# A nanobody against a bacterial pyrophosphokinase

The target was 2-amino-4-hydroxy-6-hydroxymethyldihydropteridine pyrophosphokinase from Candidatus Kinetoplastibacterium.

Target sequence: MDNVKTYISLGSNQGNSLKNIEEVIKYLKNVFIRTNCKTSRIYLTEPINADGPYFVNAVMQIYLNMEPFALLKKIQETENIFGRIRSYKNAPRTMDIDILLYGQKIIQHQNLIIPHPRMHERLFVLKPLQDIDMYLEIPNHGKINLLIDKINNQKISVIK

Starting nanobody, numbered sequentially along its chain: EVKLVESGGGLVQPGGSLRLSCAASGFIFSLDEMGWYRQTPGKQRDLVADINTNGQTNYGDSVKGRFTISRDNTKNTVYLQMNSLKPEDTAVYYCARIVKPLRELETYWGQGTQVTVSS

Structure prediction before any mutation:
Amino acid sequence: MDNVKTYISLGSNQGNSLKNIEEVIKYLKNVFIRTNCKTSRIYLTEPINADGPYFVNAVMQIYLNMEPFALLKKIQETENIFGRIRSYKNAPRTMDIDILLYGQKIIQHQNLIIPHPRMHERLFVLKPLQDIDMYLEIPNHGKINLLIDKINNQKISVIK
Amino acid sequence: EVKLVESGGGLVQPGGSLRLSCAASGFIFSLDEMGWYRQTPGKQRDLVADINTNGQTNYGDSVKGRFTISRDNTKNTVYLQMNSLKPEDTAVYYCARIVKPLRELETYWGQGTQVTVSS
Repeated sequence: MDNVKTYISLGSNQGNSLKNIEEVIKYLKNVFIRTNCKTSRIYLTEPINADGPYFVNAVMQIYLNMEPFALLKKIQETENIFGRIRSYKNAPRTMDIDILLYGQKIIQHQNLIIPHPRMHERLFVLKPLQDIDMYLEIPNHGKINLLIDKINNQKISVIK
Repeated sequence: EVKLVESGGGLVQPGGSLRLSCAASGFIFSLDEMGWYRQTPGKQRDLVADINTNGQTNYGDSVKGRFTISRDNTKNTVYLQMNSLKPEDTAVYYCARIVKPLRELETYWGQGTQVTVSS
């Protein structure tokens, strides 16, 4: 299971969200320093319920020699590192990291579902994915350019 | 099929102690954040305590210093040690598995266990 093309989503809506995204990208590039890695542009996006602060989002493509559950553990460790702002009691985490795709695998586990079950409905995932691979196809959902065309009610803009 | 089974509730006098347990199955327990919530009739469920995969904890303001959440990943069990109980702590206590897929919060609940603090 060598050199698997993997996509992860990064999101932050607490503290200095842009800085948080830039720092986690830098951190993950160092964790995966000897792999092929691409990063999307960074986006400002509305919360899904129209409540709360805006999010900053990005996507990374990483070619990995790491099993999917080992990757899950690694991203949880990363979220915990970047979630130290929890010192404000009951505060939400400042960093959300989700596995979107792991090669062409389909995984249906209570702790891990791949393709991510909601990725095909979210511009904050699809637009960054398009930056990296314009013709990417999500197993069982189709090409991302067609999925993007169907979504009319989510505001998104590029920051960087 | 995720299952969360609470135990350890009951009737206790003010100032007393109880230890709640929640046995978890149907998922890899060590990979998820766990918590305890409580609910009185006619009110929403309130956070009592949560604990992440690294053992970091948070507490509701009304229980700080009196309650302690812990987890044993070898037994797939989360605990709530409740000390110095007050009548205001009377509620149904729910074990929770907390998941945040793509910025959304999903919570899976146990059946609840009744805690009653009264003379």

Every structure and binding outcome here was computed rather than measured.

## CDR3 and CDR1

In trial 1, the binder was modified with alanine in place of Pro101, in CDR3, and its predicted affinity rose. Proline had only grazed the target's Asp98 and His116. Alanine made a backbone hydrogen bond to target Arg118, and the binder's Lys100 gained a salt bridge with target Asp98. Removing the proline ring probably let the loop settle more favorably. This variant became the baseline, the design to build on and compare against.

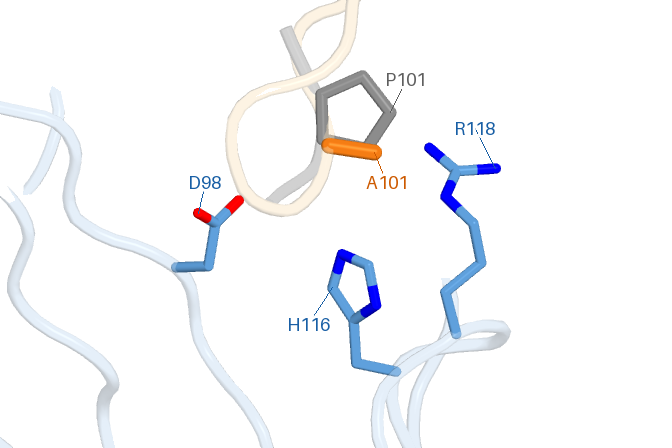
Alanine (new, orange) in place of Pro101 (old, gray), with target Asp98, His116 and Arg118 (blue). Dashes in these pictures mark polar contacts in a single prediction; some don't hold up in repeat predictions, and the text doesn't count them.

The trial 2 variant, with tryptophan in place of Arg97 and histidine in place of Arg103, was predicted to bind far more weakly than the baseline. Trp97 lay against target Gln110 without arginine's hydrogen bond to its backbone. His103 still met target Phe55, Phe124 and Asn57 but lost the bonds to Thr45 and the Glu46 backbone. Backbone bonds from binder Ala101 and Leu102 also disappeared. The trial could not apportion the loss between these CDR3 changes.

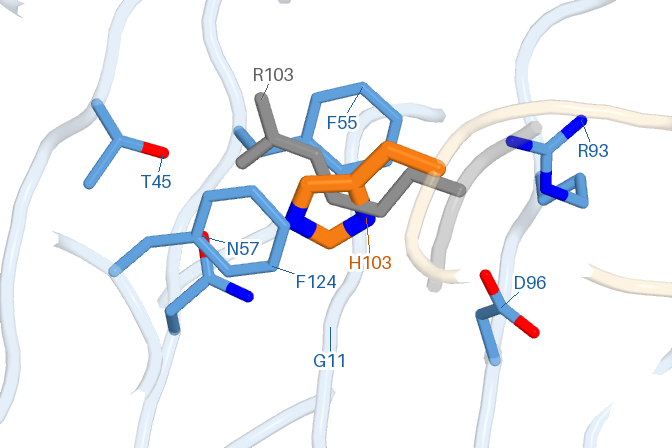
Histidine in place of Arg103, with target Thr45, Phe55, Asn57 and Phe124.

Relative to the baseline, glutamine in place of Ile28 weakened the modelled association in trial 3. This CDR1 isoleucine had rested against the target's Phe69, His109 and Asn111. Glutamine kept the backbone hydrogen bond to Asn111 but packed only against His109, suggesting that a polar amide suited this partly aromatic patch less well.

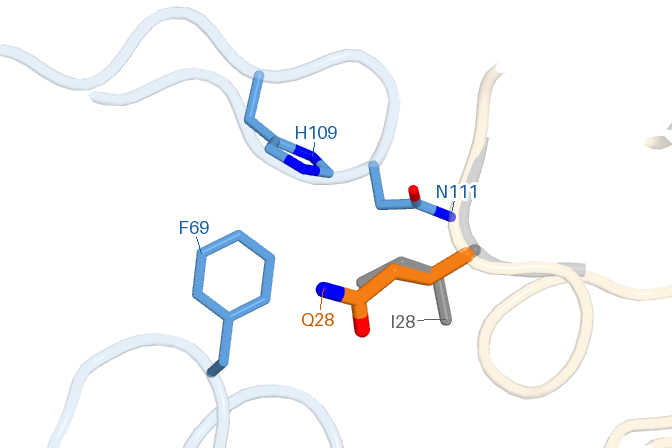
Glutamine in place of Ile28, with target Phe69, His109 and Asn111.

## CDR2 and the middle of CDR3

For trial 4, with serine in place of Asn54 and tyrosine in place of Asn58, the model indicated improved binding. In CDR2, Ser54 kept the packing against target Asn80 and added a hydrogen bond to it. Tyr58 lay against target Arg86, whereas asparagine had had no steady partner. Salt bridges also formed from binder Asp46 and Asp50 to target Lys89 and Arg86, respectively. Aromatic rings pack well against arginine, but either change could have supplied the gain. Both entered the baseline.

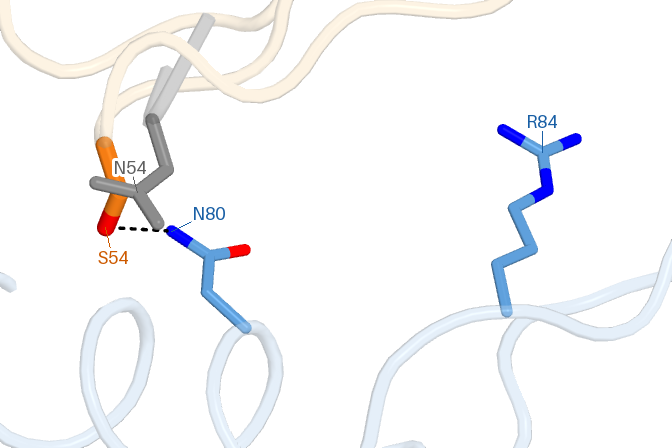
Serine in place of Asn54, with target Asn80 and Arg84.

Trial 5 modified the binder with alanine in place of Thr57, and its predicted affinity held about steady. Neither residue made lasting contact with the target, which probably explained the tolerance, although binder Leu102 lost its backbone bond to target Asp98. The baseline kept threonine.

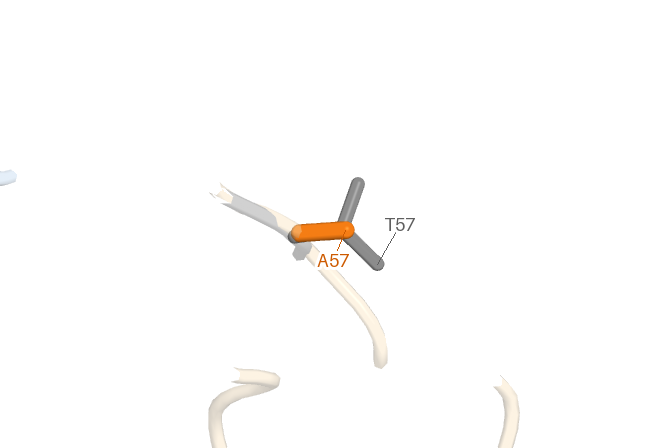
Alanine in place of Thr57, with no target residue close enough to draw.

Set against the baseline, the trial 6 variant, with valine in place of Leu102, was a weaker binder in the prediction. This CDR3 leucine had nestled among target Asp98, His116, Arg118, Phe124 and Val125, with a backbone hydrogen bond to Asp98. Valine retained only Phe124, and binder Glu104 lost its salt bridge with target Arg122. A shorter side chain, branched next to the backbone, seemed to fit this pocket poorly.

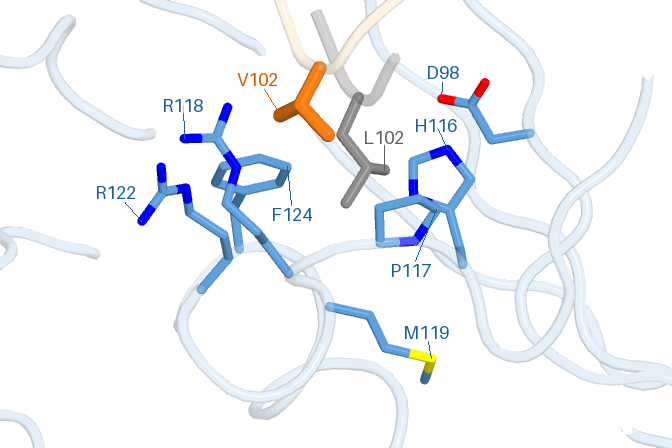
Valine in place of Leu102, with target Asp98, His116, Arg118 and Phe124.

In trial 7, tyrosine in place of Thr53 weakened the computed association. Threonine had hydrogen-bonded to target Asn80. Tyrosine instead leaned on target Gln76 and bonded to its backbone and to Glu79, while binder Asn52 and Ser54 stopped packing against Asn80. The large ring may have made its own contacts at the expense of its CDR2 neighbors.

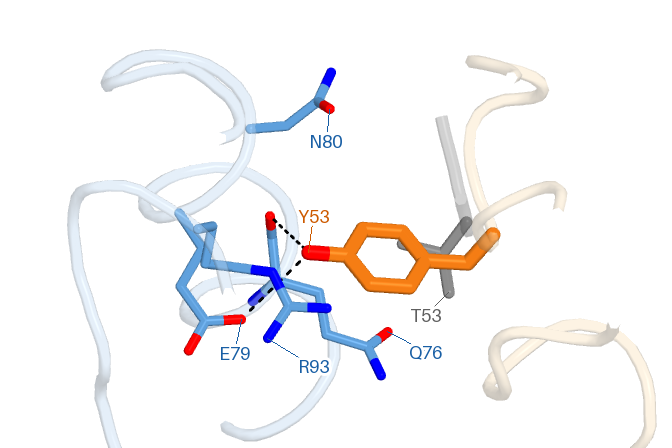
Tyrosine in place of Thr53, with target Gln76, Glu79 and Asn80.

The prediction for trial 8, asparagine in place of Gln56, was impaired binding. Both CDR2 residues merely brushed target Asn80, so the local contacts did not explain it. Elsewhere, binder Glu33 switched its salt bridge from target Arg93 to Arg86, and binder Asp46 lost target Lys89, hinting at a wider rearrangement.

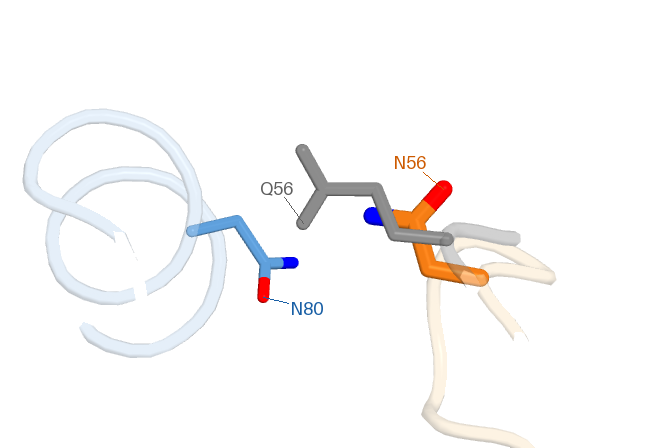
Asparagine in place of Gln56, with target Asn80.

With valine in place of Lys100 in trial 9, the binder's expected affinity fell sharply. This CDR3 lysine had formed salt bridges with target Glu79 and Asp98 and a hydrogen bond to the backbone of target Ile97. Valine simply packed against target Arg93. The acidic site apparently favored a positive charge placed where lysine could put it.

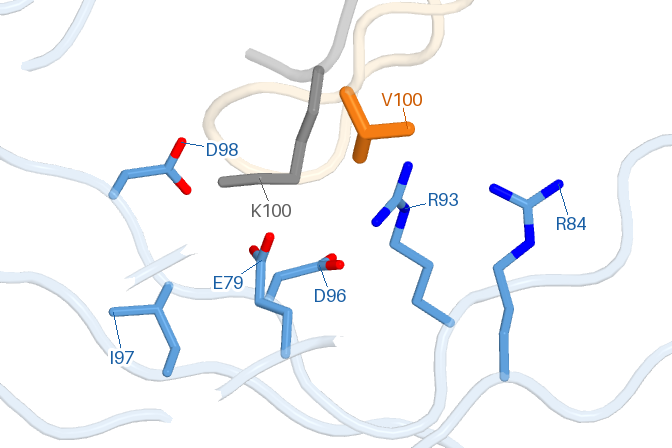
Valine in place of Lys100, with target Glu79, Arg93, Ile97 and Asp98.

The trial 10 variant, with isoleucine in place of Leu102, was modelled as a weaker binder than the baseline. Isoleucine still touched target Asp98, His116 and Phe124, but lost Arg118, Val125 and the backbone bond to Asp98. It matches leucine in size yet branches next to the backbone, as valine does, so shape probably mattered here beyond hydrophobicity alone.

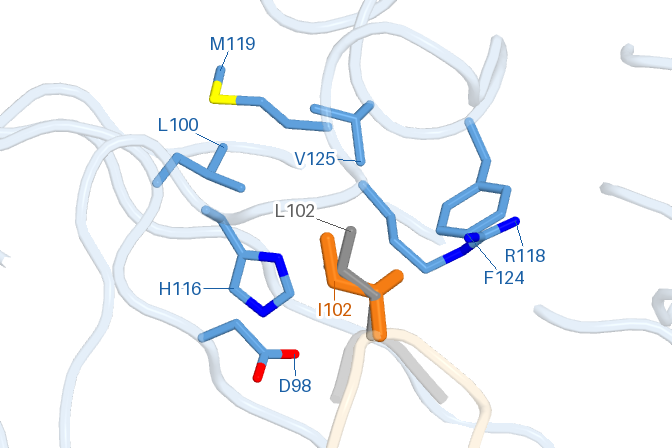
Isoleucine in place of Leu102, with target Asp98, His116, Arg118, Phe124 and Val125.

## The target's Gln110 loop and its arginines

Trial 11 put threonine in place of Leu31 and serine in place of Arg97, which greatly weakened the predicted association. In the baseline, CDR1's Leu31 had packed against target Lys73 and Asn111, with a backbone bond to Gln76, while binder Arg97 held the backbone of target Gln110. The variant could not be placed reliably on the target, so its contacts and each change's share of the loss remained unknown.

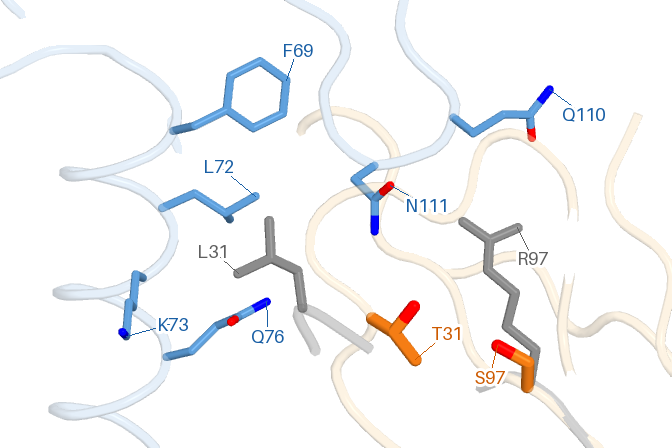
Threonine in place of Leu31 and serine in place of Arg97, overlaid on the earlier design's pose, with target Lys73, Gln76, Gln110 and Asn111.

For asparagine in place of Gly26 and aspartate in place of Arg103, trial 12 returned a prediction of impaired binding. Binder position 26, in CDR1, hardly reached target Gln110 before or after. Asp103 found a salt bridge with target Arg122 and kept Phe124, but gave up Phe55 and the hydrogen bonds to Thr45, Glu46 and Asn57. That exchange seemed the likelier cause, though it was not tested alone.

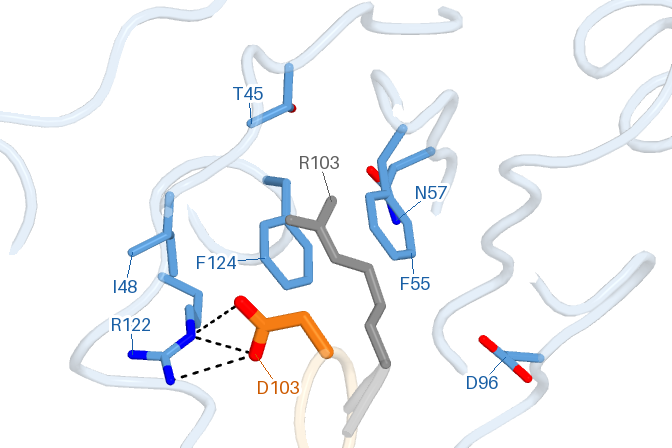
Aspartate in place of Arg103, with target Thr45, Phe55, Asn57, Arg122 and Phe124.

In trial 13, the binder received serine in place of Asn52 and arginine in place of Leu105, and its computed affinity fell. In CDR2, asparagine had bonded to and packed against target Asn80, which serine scarcely reached. In CDR3, leucine had skimmed target Arg84 and Arg93, and its replacement brought a like charge close to Arg93. Lost contact, repulsion or both could have been responsible.

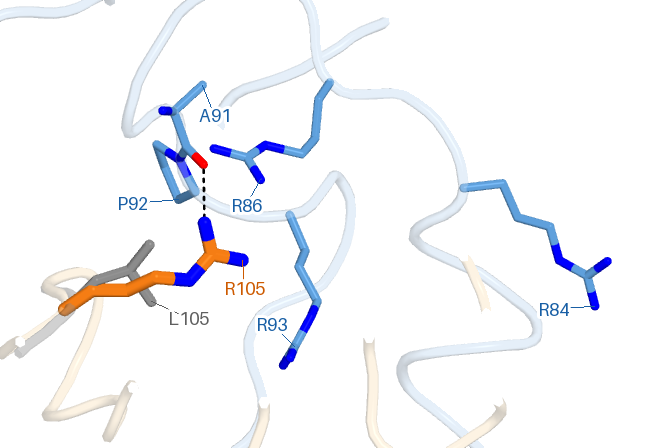
Arginine in place of Leu105, with target Arg84, Arg86 and Arg93.

Compared with the baseline, the trial 14 variant, with asparagine in place of Arg97, was predicted to be a much weaker binder. The hydrogen bond to the backbone of target Gln110 vanished, and asparagine found no steady partner. Binder Glu33 and Asp46 also lost their salt bridges. Arginine's long reach may have helped seat the whole binder, and this single change suggested that its removal had contributed in trials 2 and 11.

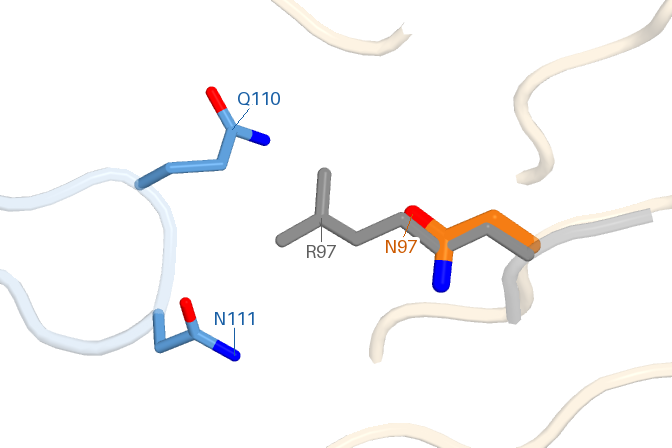
Asparagine in place of Arg97, with target Gln110 and Asn111.

In trial 15, asparagine in place of Gln56 together with arginine in place of Lys100 weakened the modelled association. Asn56 stayed at the margin of the interface. Arg100 traded lysine's links to target Glu79, Ile97 and Asp98 for a salt bridge with Asp96, and lay against the target's like-charged Arg93. Positive charge alone did not reproduce lysine's contacts, but Asn56 had already been unfavorable by itself, so arginine's own cost was uncertain.

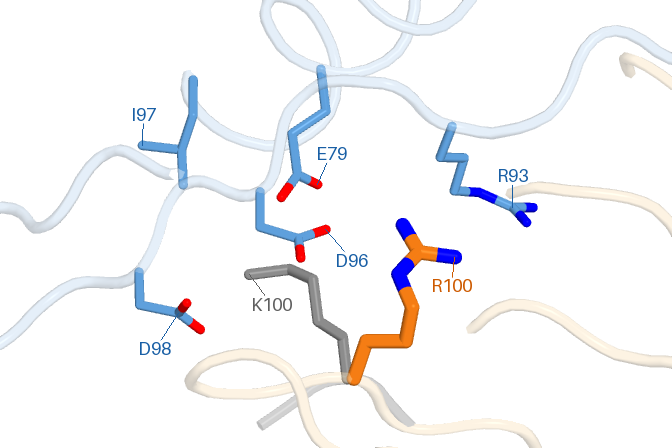
Arginine in place of Lys100, with target Glu79, Arg93, Asp96 and Asp98.

## Around target Asn111 and Phe55

The model's result for trial 16, serine in place of Asp32, was improved binding. Both CDR1 residues hydrogen-bonded to target Asn111. With serine, binder Leu31 gained packing against target Gln76 and a backbone bond to Asn111. CDR3 shifted too, gaining contact with target Leu100 and losing some with Glu79 and Arg118. A small, neutral side chain may have let CDR1 sit closer while preserving the hydrogen bond. The change joined the baseline.

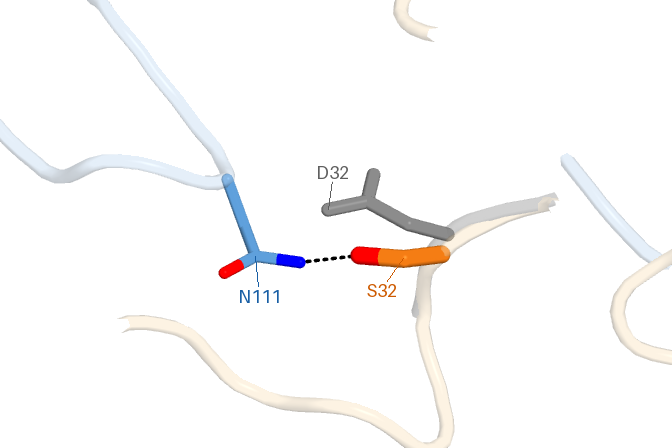
Serine in place of Asp32, with target Asn111.

Trial 17 gave the binder isoleucine in place of Arg103, and its predicted affinity dropped. Isoleucine touched target Phe55 and made a backbone bond to Asp96, but lost Phe124 and the bonds to Thr45, Glu46 and Asn57. Like histidine and aspartate, it apparently could not match arginine's combination of aromatic packing and far-reaching hydrogen bonds.

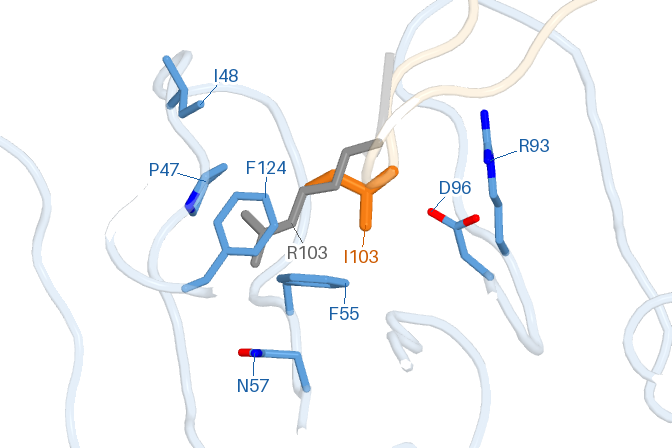
Isoleucine in place of Arg103, with target Phe55, Asn57, Asp96 and Phe124.

The trial 18 variant, with glutamate in place of Gly26, was computed to bind about as well as the baseline. Either residue only brushed target Gln110, consistent with a tolerant edge position. Binder Phe27 gained contact with that glutamine, while binder Leu102 lost target Leu100. Glycine was retained.

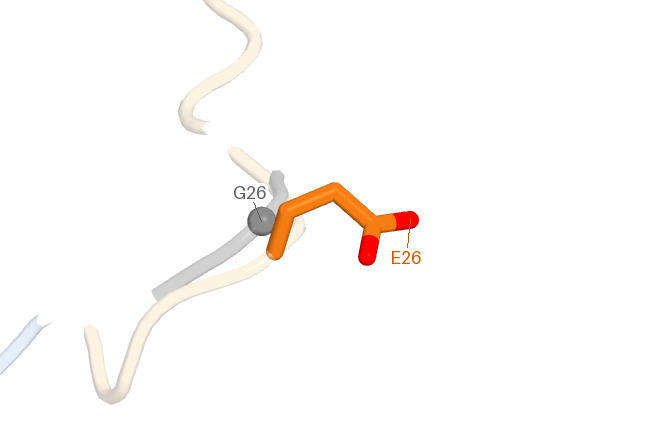
Glutamate in place of Gly26, with no target residue close enough to draw.

## The whole interface

The best design came from trial 16 and was predicted to bind far better than the start, with a confidently modelled interface. It carried serine in place of Asp32, serine in place of Asn54, tyrosine in place of Asn58 and alanine in place of Pro101.

Final sequence: EVKLVESGGGLVQPGGSLRLSCAASGFIFSLSEMGWYRQTPGKQRDLVADINTSGQTYYGDSVKGRFTISRDNTKNTVYLQMNSLKPEDTAVYYCARIVKALRELETYWGQGTQVTVSS

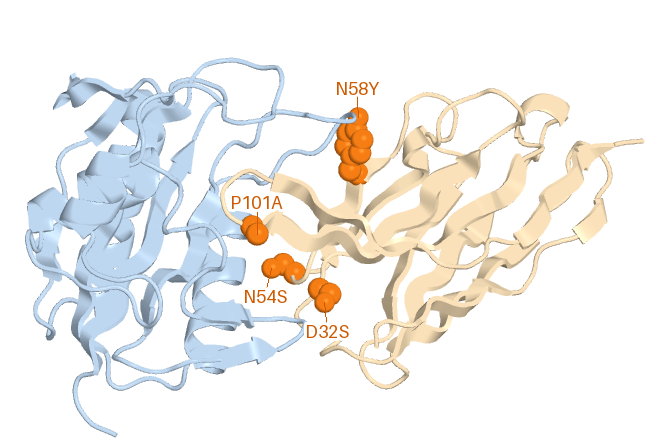
The final complex, with the target pale blue, the binder pale orange and side chains that differ from the start as orange spheres.

In the binder's CDR3, the predictions favored Arg97 reaching the backbone of target Gln110, Leu102 filling the pocket by target His116 and Phe124, and Arg103 lying against target Phe55 while bonding to Thr45, Glu46 and Asn57. They preferred alanine to proline at binder position 101, and lysine at 100. That lysine's role was less settled, since in the final model it packed against target Arg93 and Asp96 without its earlier salt bridges.

In CDR1, they favored hydrophobic Ile28 against target Phe69 and a small, neutral hydrogen-bonding residue at 32, beside Leu31, which was never changed alone. In CDR2, they favored compact polar residues at 52 to 54 around target Asn80, glutamine at 56, and Tyr58 against target Arg86, a change tested only alongside Ser54. Binder positions 26 and 57 tolerated glutamate and alanine, respectively.

The predictions argued against replacing the binder's long basic side chains in CDR3, branching next to the backbone at 102, adding bulk at 53 and, less certainly, bringing more positive charge near target Arg93.